# Side-chain chemistry at a minibinder interface with egg-white cystatin

Egg-white cystatin, a cysteine protease inhibitor, poses a mixed chemical problem at this site. Exposed tryptophans and aliphatic side chains lie among basic residues and loop backbone, so a binder has to cover greasy surface without stranding polar groups away from water.

Target sequence: RKASGTTGGFKAGTYLPPPHSTTKPGFPVPMDTDNPGVRKAARFGVYQYNNSSNDLFLFKEWQINKAMVQIVRGLKYMLHVEIGRTVCEKREHSSLDSCHFQRKKKLQQMLKCYFEVWIVPWLQKAHVPVALCH

Starting minibinder, 69 residues: QPSITKEELLEMFFRVFRSFEEEEEEEELFPFGGYPMSEEEIRQAFEAMLDEMGGDMDAFALLLRARLQ

Computed backbone of the complex, before any changes:
């Protein structure tokens, strides 16, 4: 049965929130971490991390532990990714594909990250609204 | 399990994309623009999305069905 658009009482302040649901992106679906789209999305998350990092070296995806995907206006990926410091310095603007991970123990660092990556294939663009690493 | 045809998948895709335009998602944070797409633009988006998924129509259908629920 359709609910009328009667407002509820859940908003802060004096107003009741609407009883109707708002439209949301599709329900997230688990995806294989070996999926090429998942690997591509993880790389965009890494680009975002490197862009905001103050580290001397570039980080690169080490392992993708979990991937969920949903349909929006494009594909939204929700990824749990471990990234590791490479031998490539940020100032050299090296391609990550040619960067190897640090092998000297005191230069090694791994981070556990959560990325949300929005890929819009017909525009060949990506947006990374969430990149949280620790 | 039965495979979906490309034509059936496209029909589902149209339903999903038109739902984005019919809903009050004007506040949706689509970072690249939000004006309506022509039918031809939606067909191009469909092909790009399918290619992004490696041509896996069954996986694409799963995502579309999840959105349509």
């Amino acid at each position: 049965r359709k609910a009328s658009g009667t407002t509820g009482g859940f908003k802060a302040g004096t107003y009741l929130p609407p009883p109707h649901s708002t439209t949301k992106p599709g329900f997230p679906v688990p995806m294989d971490t070996d999926n090429p789209g998942v690997r591509k999305a993880a790389r965009f998350g890494v680009y975002q991390y490197n862009n905001s990092s103050n580290d001397l070296f570039l980080f690169k995806e080490w392992q993708i532990n979990k991937a969920m995907v949903q349909i929006v206006r494009g594909l939204k990926y929700m990824l749990h990714v471990e990234i590791g410091r490479t031998v490539c310095e940020k100032r050299e603007h090296s391609s990550l594909d040619s960067c190897h991970f640090q092998r000297k123990k005191k230069l090694q660092q791994m981070l556990k990250c959560y990325f949300e990556v929005w890929i819009v294939p017909w525009l060949q663009k990506a947006h990374v609204p969430v990149a949280l690493c620790h | 399990q039965p495979s979906i045809t490309k034509e059936e998948l496209l029909e589902m895709f149209f339903r999903v994309f038109r739902s984005f335009e019919e809903e009050e998602e004007e506040e949706e944070l689509f970072p690249f623009g939000g004006y309506p797409m022509s039918e031809e633009e939606i067909r191009q988006a469909f092909e790009a999305m399918l290619d992004e998924m490696g041509g896996d129509m069954d996986a694409f259908a799963l995502l579309l069905r999840a959105r349509l629920q």

All structures and outcomes here are computed, with each verdict resting on a predicted interface rather than an experiment. Every mutant carries substitutions in the binder and is compared with the template, the best design up to that point.

## Helix 3 and the loop beside the target's tryptophans

Met49→Thr leaves predicted affinity about the same. The helix 3 methionine reaches target Ile71, Gly74, Leu75, Pro121 and Trp122, whereas the shorter threonine keeps only Leu75. The binder shifts and its Met53 picks up target Met31 and Asn35, which may compensate.

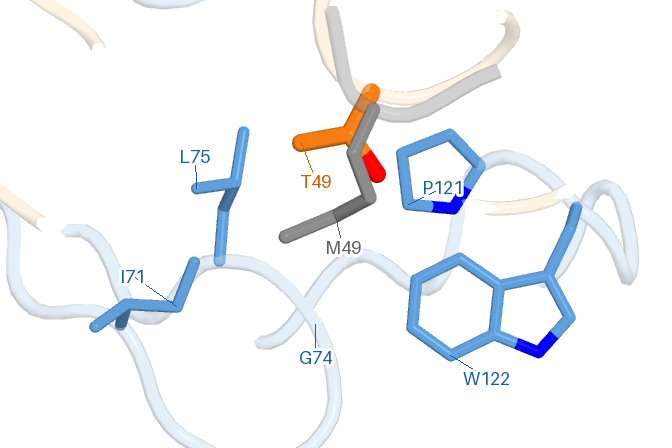
Met49→Thr among target Ile71, Leu75, Pro121 and Trp122, with the old side chain gray, the new one orange and target residues blue. Throughout, dashed lines are the polar contacts of just the one model drawn; some don't hold up in repeat predictions, and the text doesn't count them.

Pro31→Val is predicted to bind more weakly. The loop proline rests against target Trp118 and His127, while valine finds no lasting partner. The binder moves, and its Phe32 loses target Lys125 and His127. Proline's ring restricts the backbone, so it plausibly positions its neighbor as well as itself.

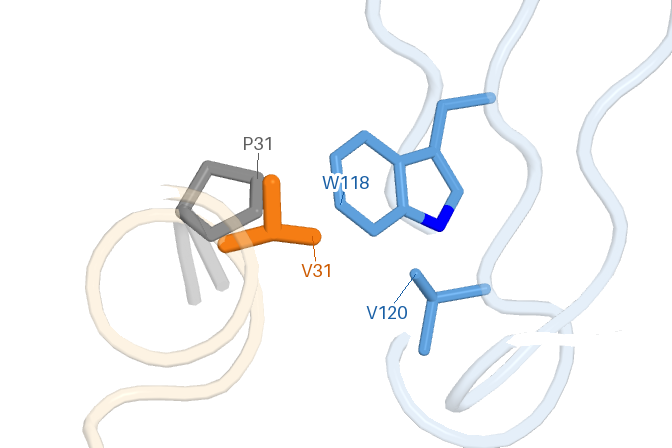
Pro31→Val near target Trp118 and Val120, with the old binder overlaid on the new pose.

Glu25→Asn + Glu52→Ile is computed to be neutral. Binder position 25 stays off the target in both forms. Glu52 makes a salt bridge with target Lys40 and touches Leu75 and Pro121; isoleucine instead lies against Lys40, Ile119 and Pro121, with a main-chain hydrogen bond to target Gly37. The salt bridge therefore appears replaceable.

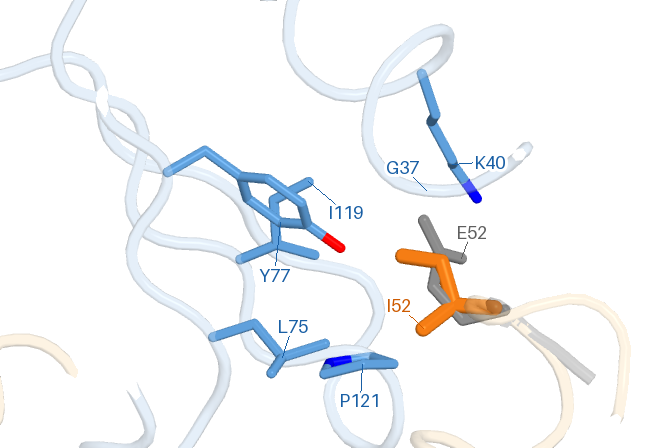
Glu52→Ile with target Gly37, Lys40, Ile119 and Pro121.

## The aromatic loop and the faces of helices 3 and 4

Phe30→Met + Arg67→Trp underperforms in silico. Methionine loses the ring's contacts with target Arg73, Trp118 and Val120, and binder Pro31 and Phe32 also give up some packing. Tryptophan keeps arginine's contacts with target Pro25 and Gly26 and adds Lys24. The missing phenyl ring is the likelier cause, although neither substitution is tested alone.

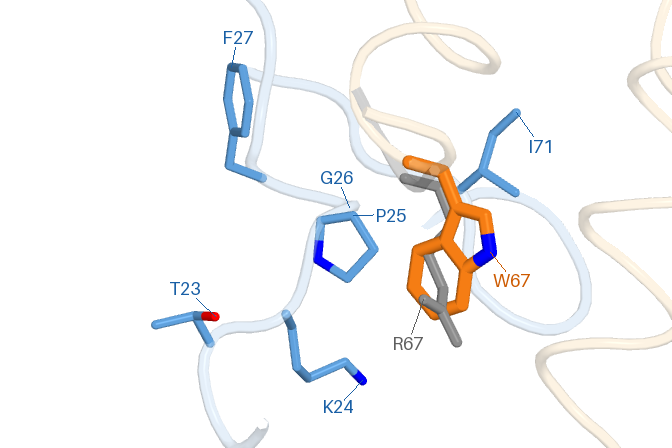
Arg67→Trp beside target Lys24, Pro25 and Gly26.

Ala48→Arg + Glu52→Asp makes no appreciable difference to the calculation. Arginine meets target Pro121 and Trp122 just as alanine does. Aspartate, though shorter than glutamate, still pairs with target Lys40, so both positions seem to retain their main roles.

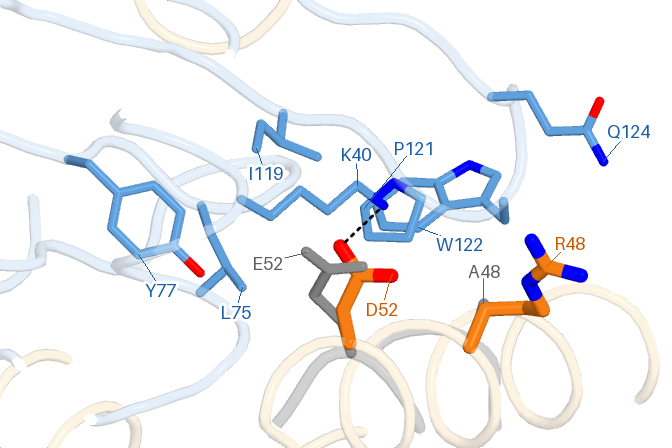
Ala48→Arg + Glu52→Asp with target Lys40, Pro121 and Trp122.

With Leu63→Ile, expected affinity holds level. The isomer keeps target Val29, Val69 and Ile71 and adds Met31 and Gln70, while binder Phe60 leaves Ile71. This nonpolar patch apparently accepts either branching pattern.

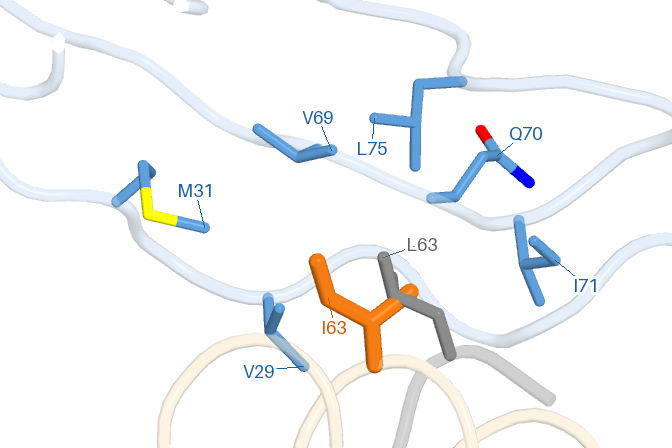
Leu63→Ile among target Val29, Met31, Val69 and Ile71.

Glu52→Met + Met53→Lys is strongly disfavored by the calculation. Methionine gives up the salt bridge to target Lys40 and lies against Tyr77, Ile119 and Pro121. Lysine meets target Met31, which Met53 only grazes, along with Leu75. Since the Ile52 mutant tolerates losing the bridge, suspicion falls on the new positive charge in nonpolar surroundings, but the pairing leaves this unproven.

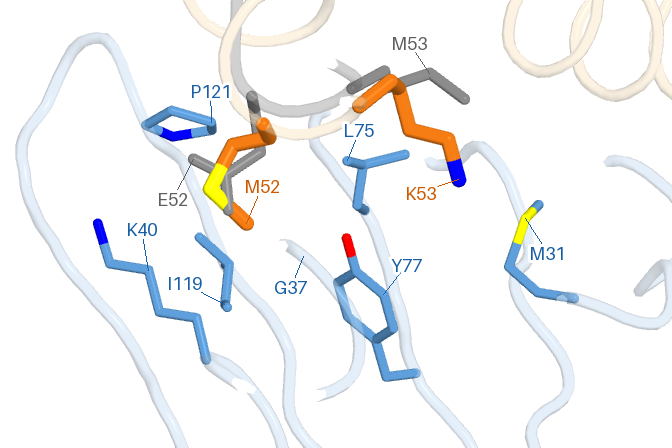
Glu52→Met + Met53→Lys with target Met31, Lys40, Leu75 and Tyr77.

Phe30→Tyr + Met37→Leu is expected to reduce affinity. Tyrosine preserves the ring's packing and adds a hydrogen bond to the backbone of target Arg73, but leucine only brushes target Trp122, where methionine sits firmly. Poorer coverage of that indole, or the cost of desolvating a hydroxyl, may outweigh the new bond.

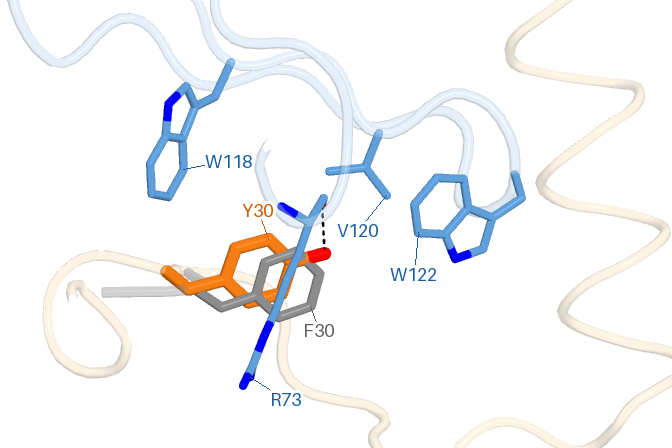
Phe30→Tyr beside target Arg73, Trp118 and Val120.

## Around target Arg73 and Tyr77

Gly34→Asn + Glu52→Gln is predicted to bind more tightly and replaces the starting design as the template. Asparagine hydrogen-bonds to target Arg73, which glycine hardly reaches. Glutamine trades the Lys40 salt bridge for hydrogen bonds to target Tyr77 and the Gly37 backbone, while lying against Leu75, Ile119 and Pro121. Neutral amides both donate and accept hydrogen bonds and cost less to bury than carboxylates, which may suit these partly nonpolar surroundings. The gain cannot be assigned to either substitution alone.

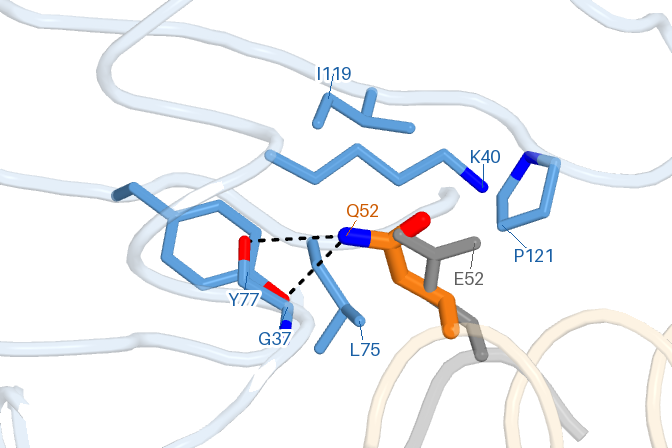
Glu52→Gln with target Gly37, Lys40, Tyr77 and Ile119.

## Helix surfaces facing target Val72, Phe27 and Trp122

Phe20→Asp + Ala66→Val performs on a par with the new template in silico. Aspartate abandons the ring's contacts with target Val72 and Arg73, while valine settles onto target Gly26, Phe27 and Val29, which alanine only skims. The binder repositions, and a gain on helix 4 may offset a loss on helix 1.

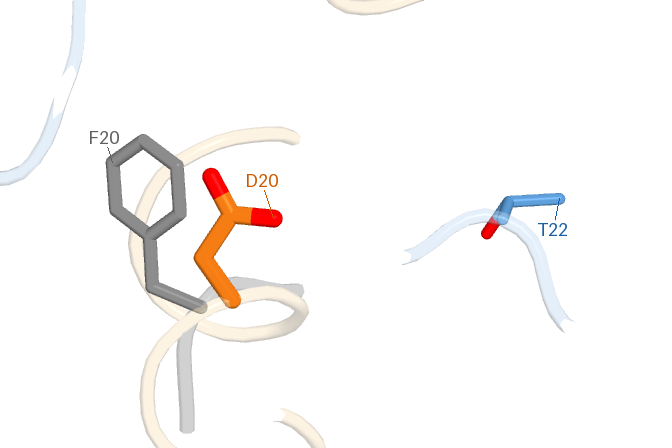
Phe20→Asp near target Thr22, with the old binder overlaid on the new pose.

Ala45→Val + Gln69→Tyr is computed to be highly unfavorable. Binder position 69 engages nothing before or after. Alanine sits against target Trp122, but valine loses that contact as the binder shifts. Binder Phe30 and Phe32 lose some packing, and Asn34 releases target Arg73. A branched side chain may be too bulky for the helix's close approach to the indole.

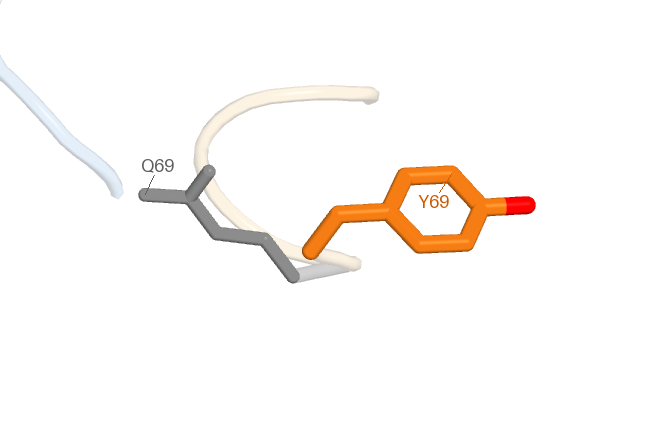
Gln69→Tyr, with the old binder overlaid on the new pose and no target residue near enough to draw.

For Ala45→Glu + Leu64→Phe, the prediction is much weaker binding. Glutamate still touches target Trp122 and phenylalanine still touches target Ile71, though the binder moves and its Phe60 leaves Ile71. These contacts do not explain so large a drop. Enlarging Ala45 is the feature shared with the previous mutant, which suggests that this position needs to stay small.

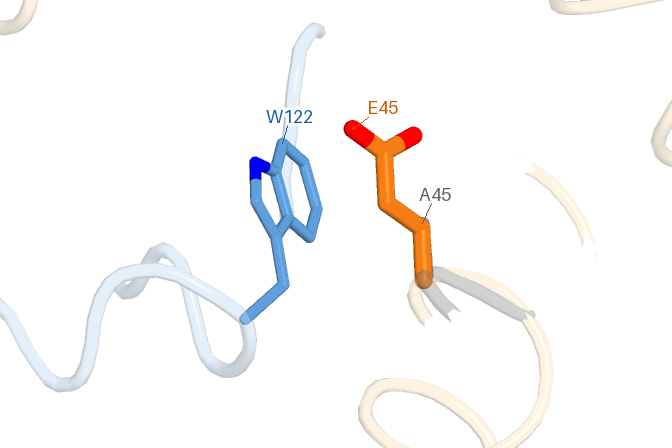
Ala45→Glu against target Trp122, with the old binder overlaid on the new pose.

## The end of helix 1 and the adjoining loops

Glu23→Asn is favored by the calculation and joins Asn34 and Gln52 in the template. Glutamate bonds to target Thr23 in the starting design but has no stable contact in the template it is now taken from. Asparagine hydrogen-bonds to the Thr23 backbone, so a short, neutral amide seems a better match for this loop. Here the gain belongs to a single substitution.

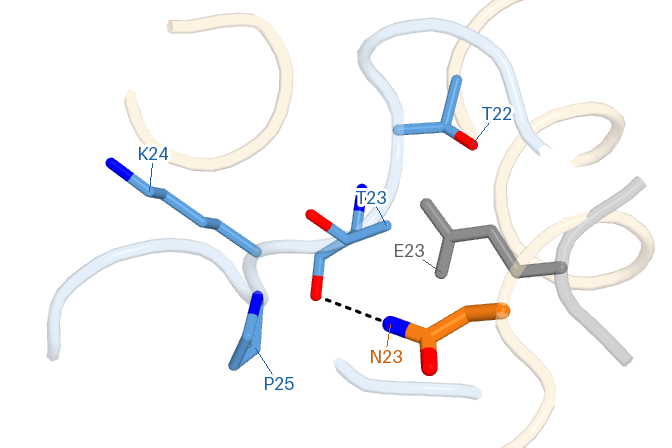
Glu23→Asn beside target Thr22, Thr23 and Lys24, with the old binder overlaid on the new pose.

Phe20→Ser lowers predicted affinity. The ring covers target Ile71, Val72 and Arg73, whereas serine scarcely reaches Arg73. A new salt bridge from binder Glu21 to that arginine does not make up the difference. The ring's packing thus appears useful, consistent with Val66 masking its loss in the earlier Asp20 mutant.

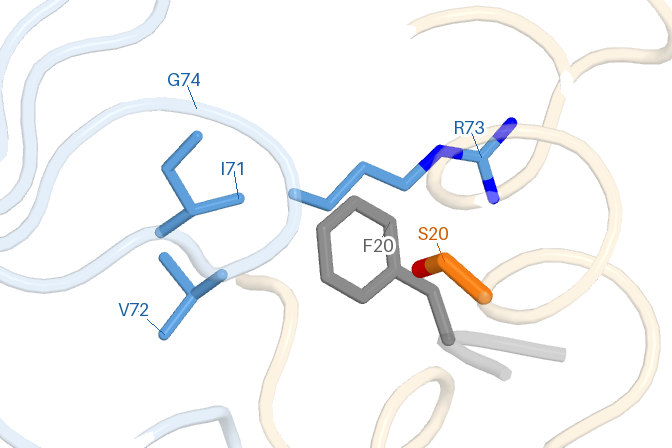
Phe20→Ser with target Ile71, Val72 and Arg73.

The calculation disfavors Glu22→Gln + Pro31→Val. Binder position 22 has no persistent partner either way. Valine keeps target Trp118 but loses His127, and in the altered pose binder Phe30 leaves target Arg73 and Val120. Valine is also unfavorable alone on the starting design, making proline's removal the probable cause.

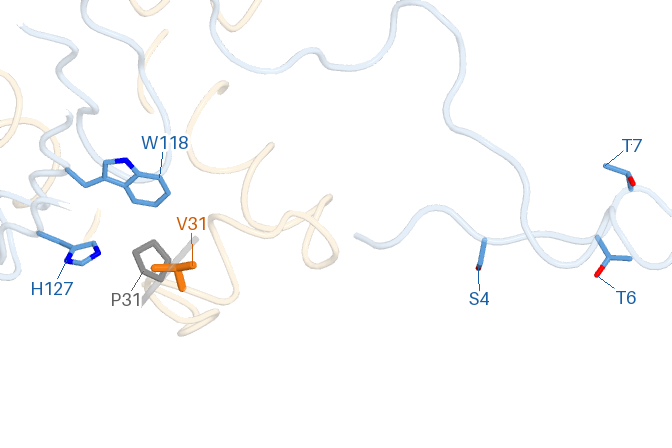
Pro31→Val with target Ser4, Thr6, Thr7, Trp118 and His127.

## Helix 2 and the central nonpolar surface

Leu29→Pro is predicted to bind about as tightly as the template. Both residues make only glancing contact with target Trp118. The binder shifts and its Glu28 reaches target Lys76 through a salt bridge and leans on Trp118, without a net benefit.

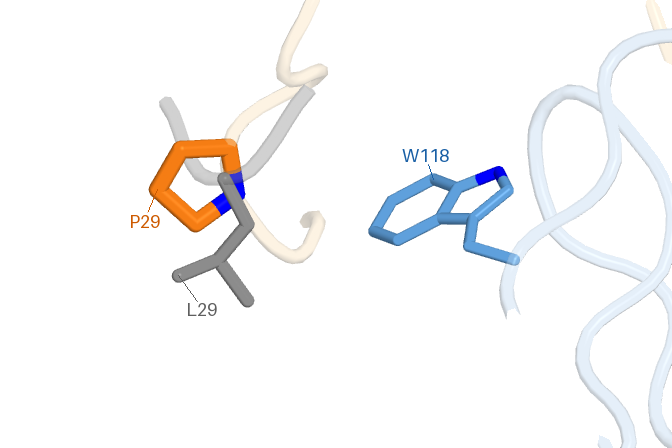
Leu29→Pro beside target Trp118.

Leu63→Arg + Arg67→Met is expected to reduce affinity sharply. In the template, leucine nestles among target Val29, Met31, Val69 and Ile71, while arginine lies along target Pro25 and Gly26 and hydrogen-bonds to the Ile71 backbone. The mutant cannot be placed reliably, so its contacts are unknown. A charge in the aliphatic patch is a plausible cause, as is removal of arginine's hydrogen-bonding group.

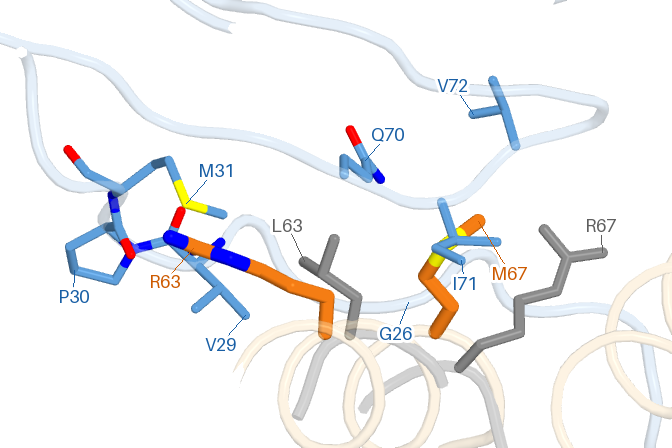
Leu63→Arg + Arg67→Met superposed on the template's pose, near target Gly26, Val29, Met31 and Ile71.

Glu28→Ala has essentially no computed effect. Neither side chain holds on to the target, so this helix 2 charge seems dispensable.

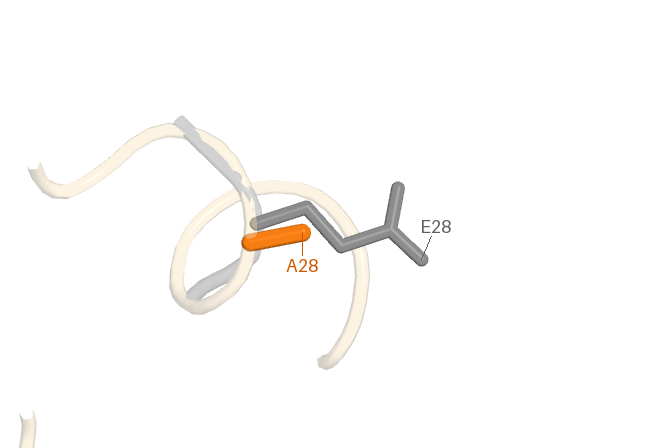
Glu28→Ala, with the old binder overlaid on the new pose and no target residue within drawing range.

Pro31→Gln + Met49→Arg underperforms severely in silico. It removes the proline that meets target Trp118 and His127 and the methionine lodged among target Gly74, Leu75, Pro121 and Trp122. The modelled complex is too uncertain to show new contacts. Threonine is tolerated at binder position 49, so any harm there probably comes from arginine's charge or length; a loosened loop may also contribute.

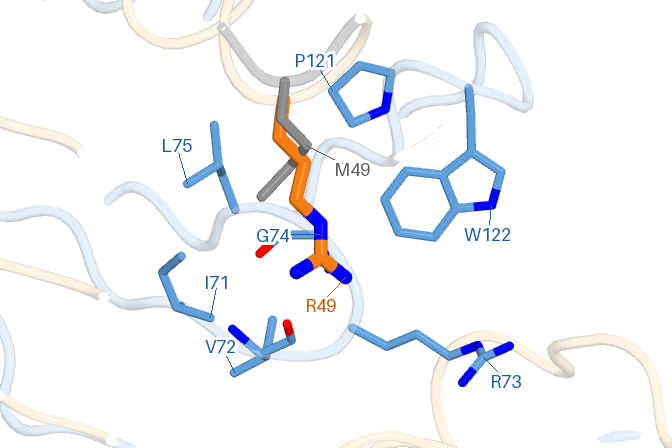
Met49→Arg superposed on the template's pose, among target Gly74, Leu75, Pro121 and Trp122.

## The interface as a whole

The best design carries Glu23→Asn + Gly34→Asn + Glu52→Gln. It is predicted to bind far more tightly than the starting design, and its interface is modelled with confidence.

Final sequence: QPSITKEELLEMFFRVFRSFEENEEEEELFPFGNYPMSEEEIRQAFEAMLDQMGGDMDAFALLLRARLQ

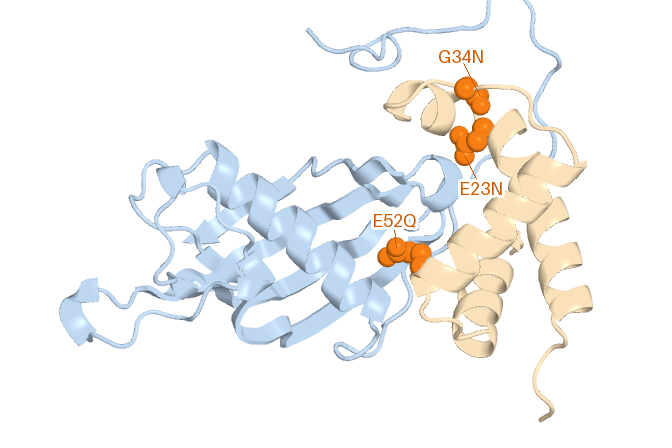
The final complex, with the target pale blue, the binder pale orange and side chains that differ from the start as orange spheres.

The predictions favor a nonpolar center bordered by neutral amides. Binder Phe30, Pro31 and Phe32 cover the target's surface from Trp118 to His127, and this loop does best with its rings intact. Binder Phe20 supplies useful packing over target Ile71, Val72 and Arg73. Binder position 63 suits leucine or isoleucine, while Met37 and a small Ala45 are the safest choices against target Trp122, although both are changed only in paired substitutions.

For polar contacts, the calculation prefers binder Asn23 at the backbone of target Thr23 and, as a pair, Asn34 at target Arg73 and Gln52 at target Gly37 and Tyr77. A salt bridge to target Lys40 appears optional, and binder positions 25, 28, 29 and 48 tolerate the replacements tried.

The predictions argue against replacing binder Pro31 or stripping the ring from Phe20 without compensation. Less directly, they also argue against removing the Phe30 ring, enlarging Ala45, or placing positive charge at binder positions 49, 53 and 63, where the target offers mostly nonpolar partners.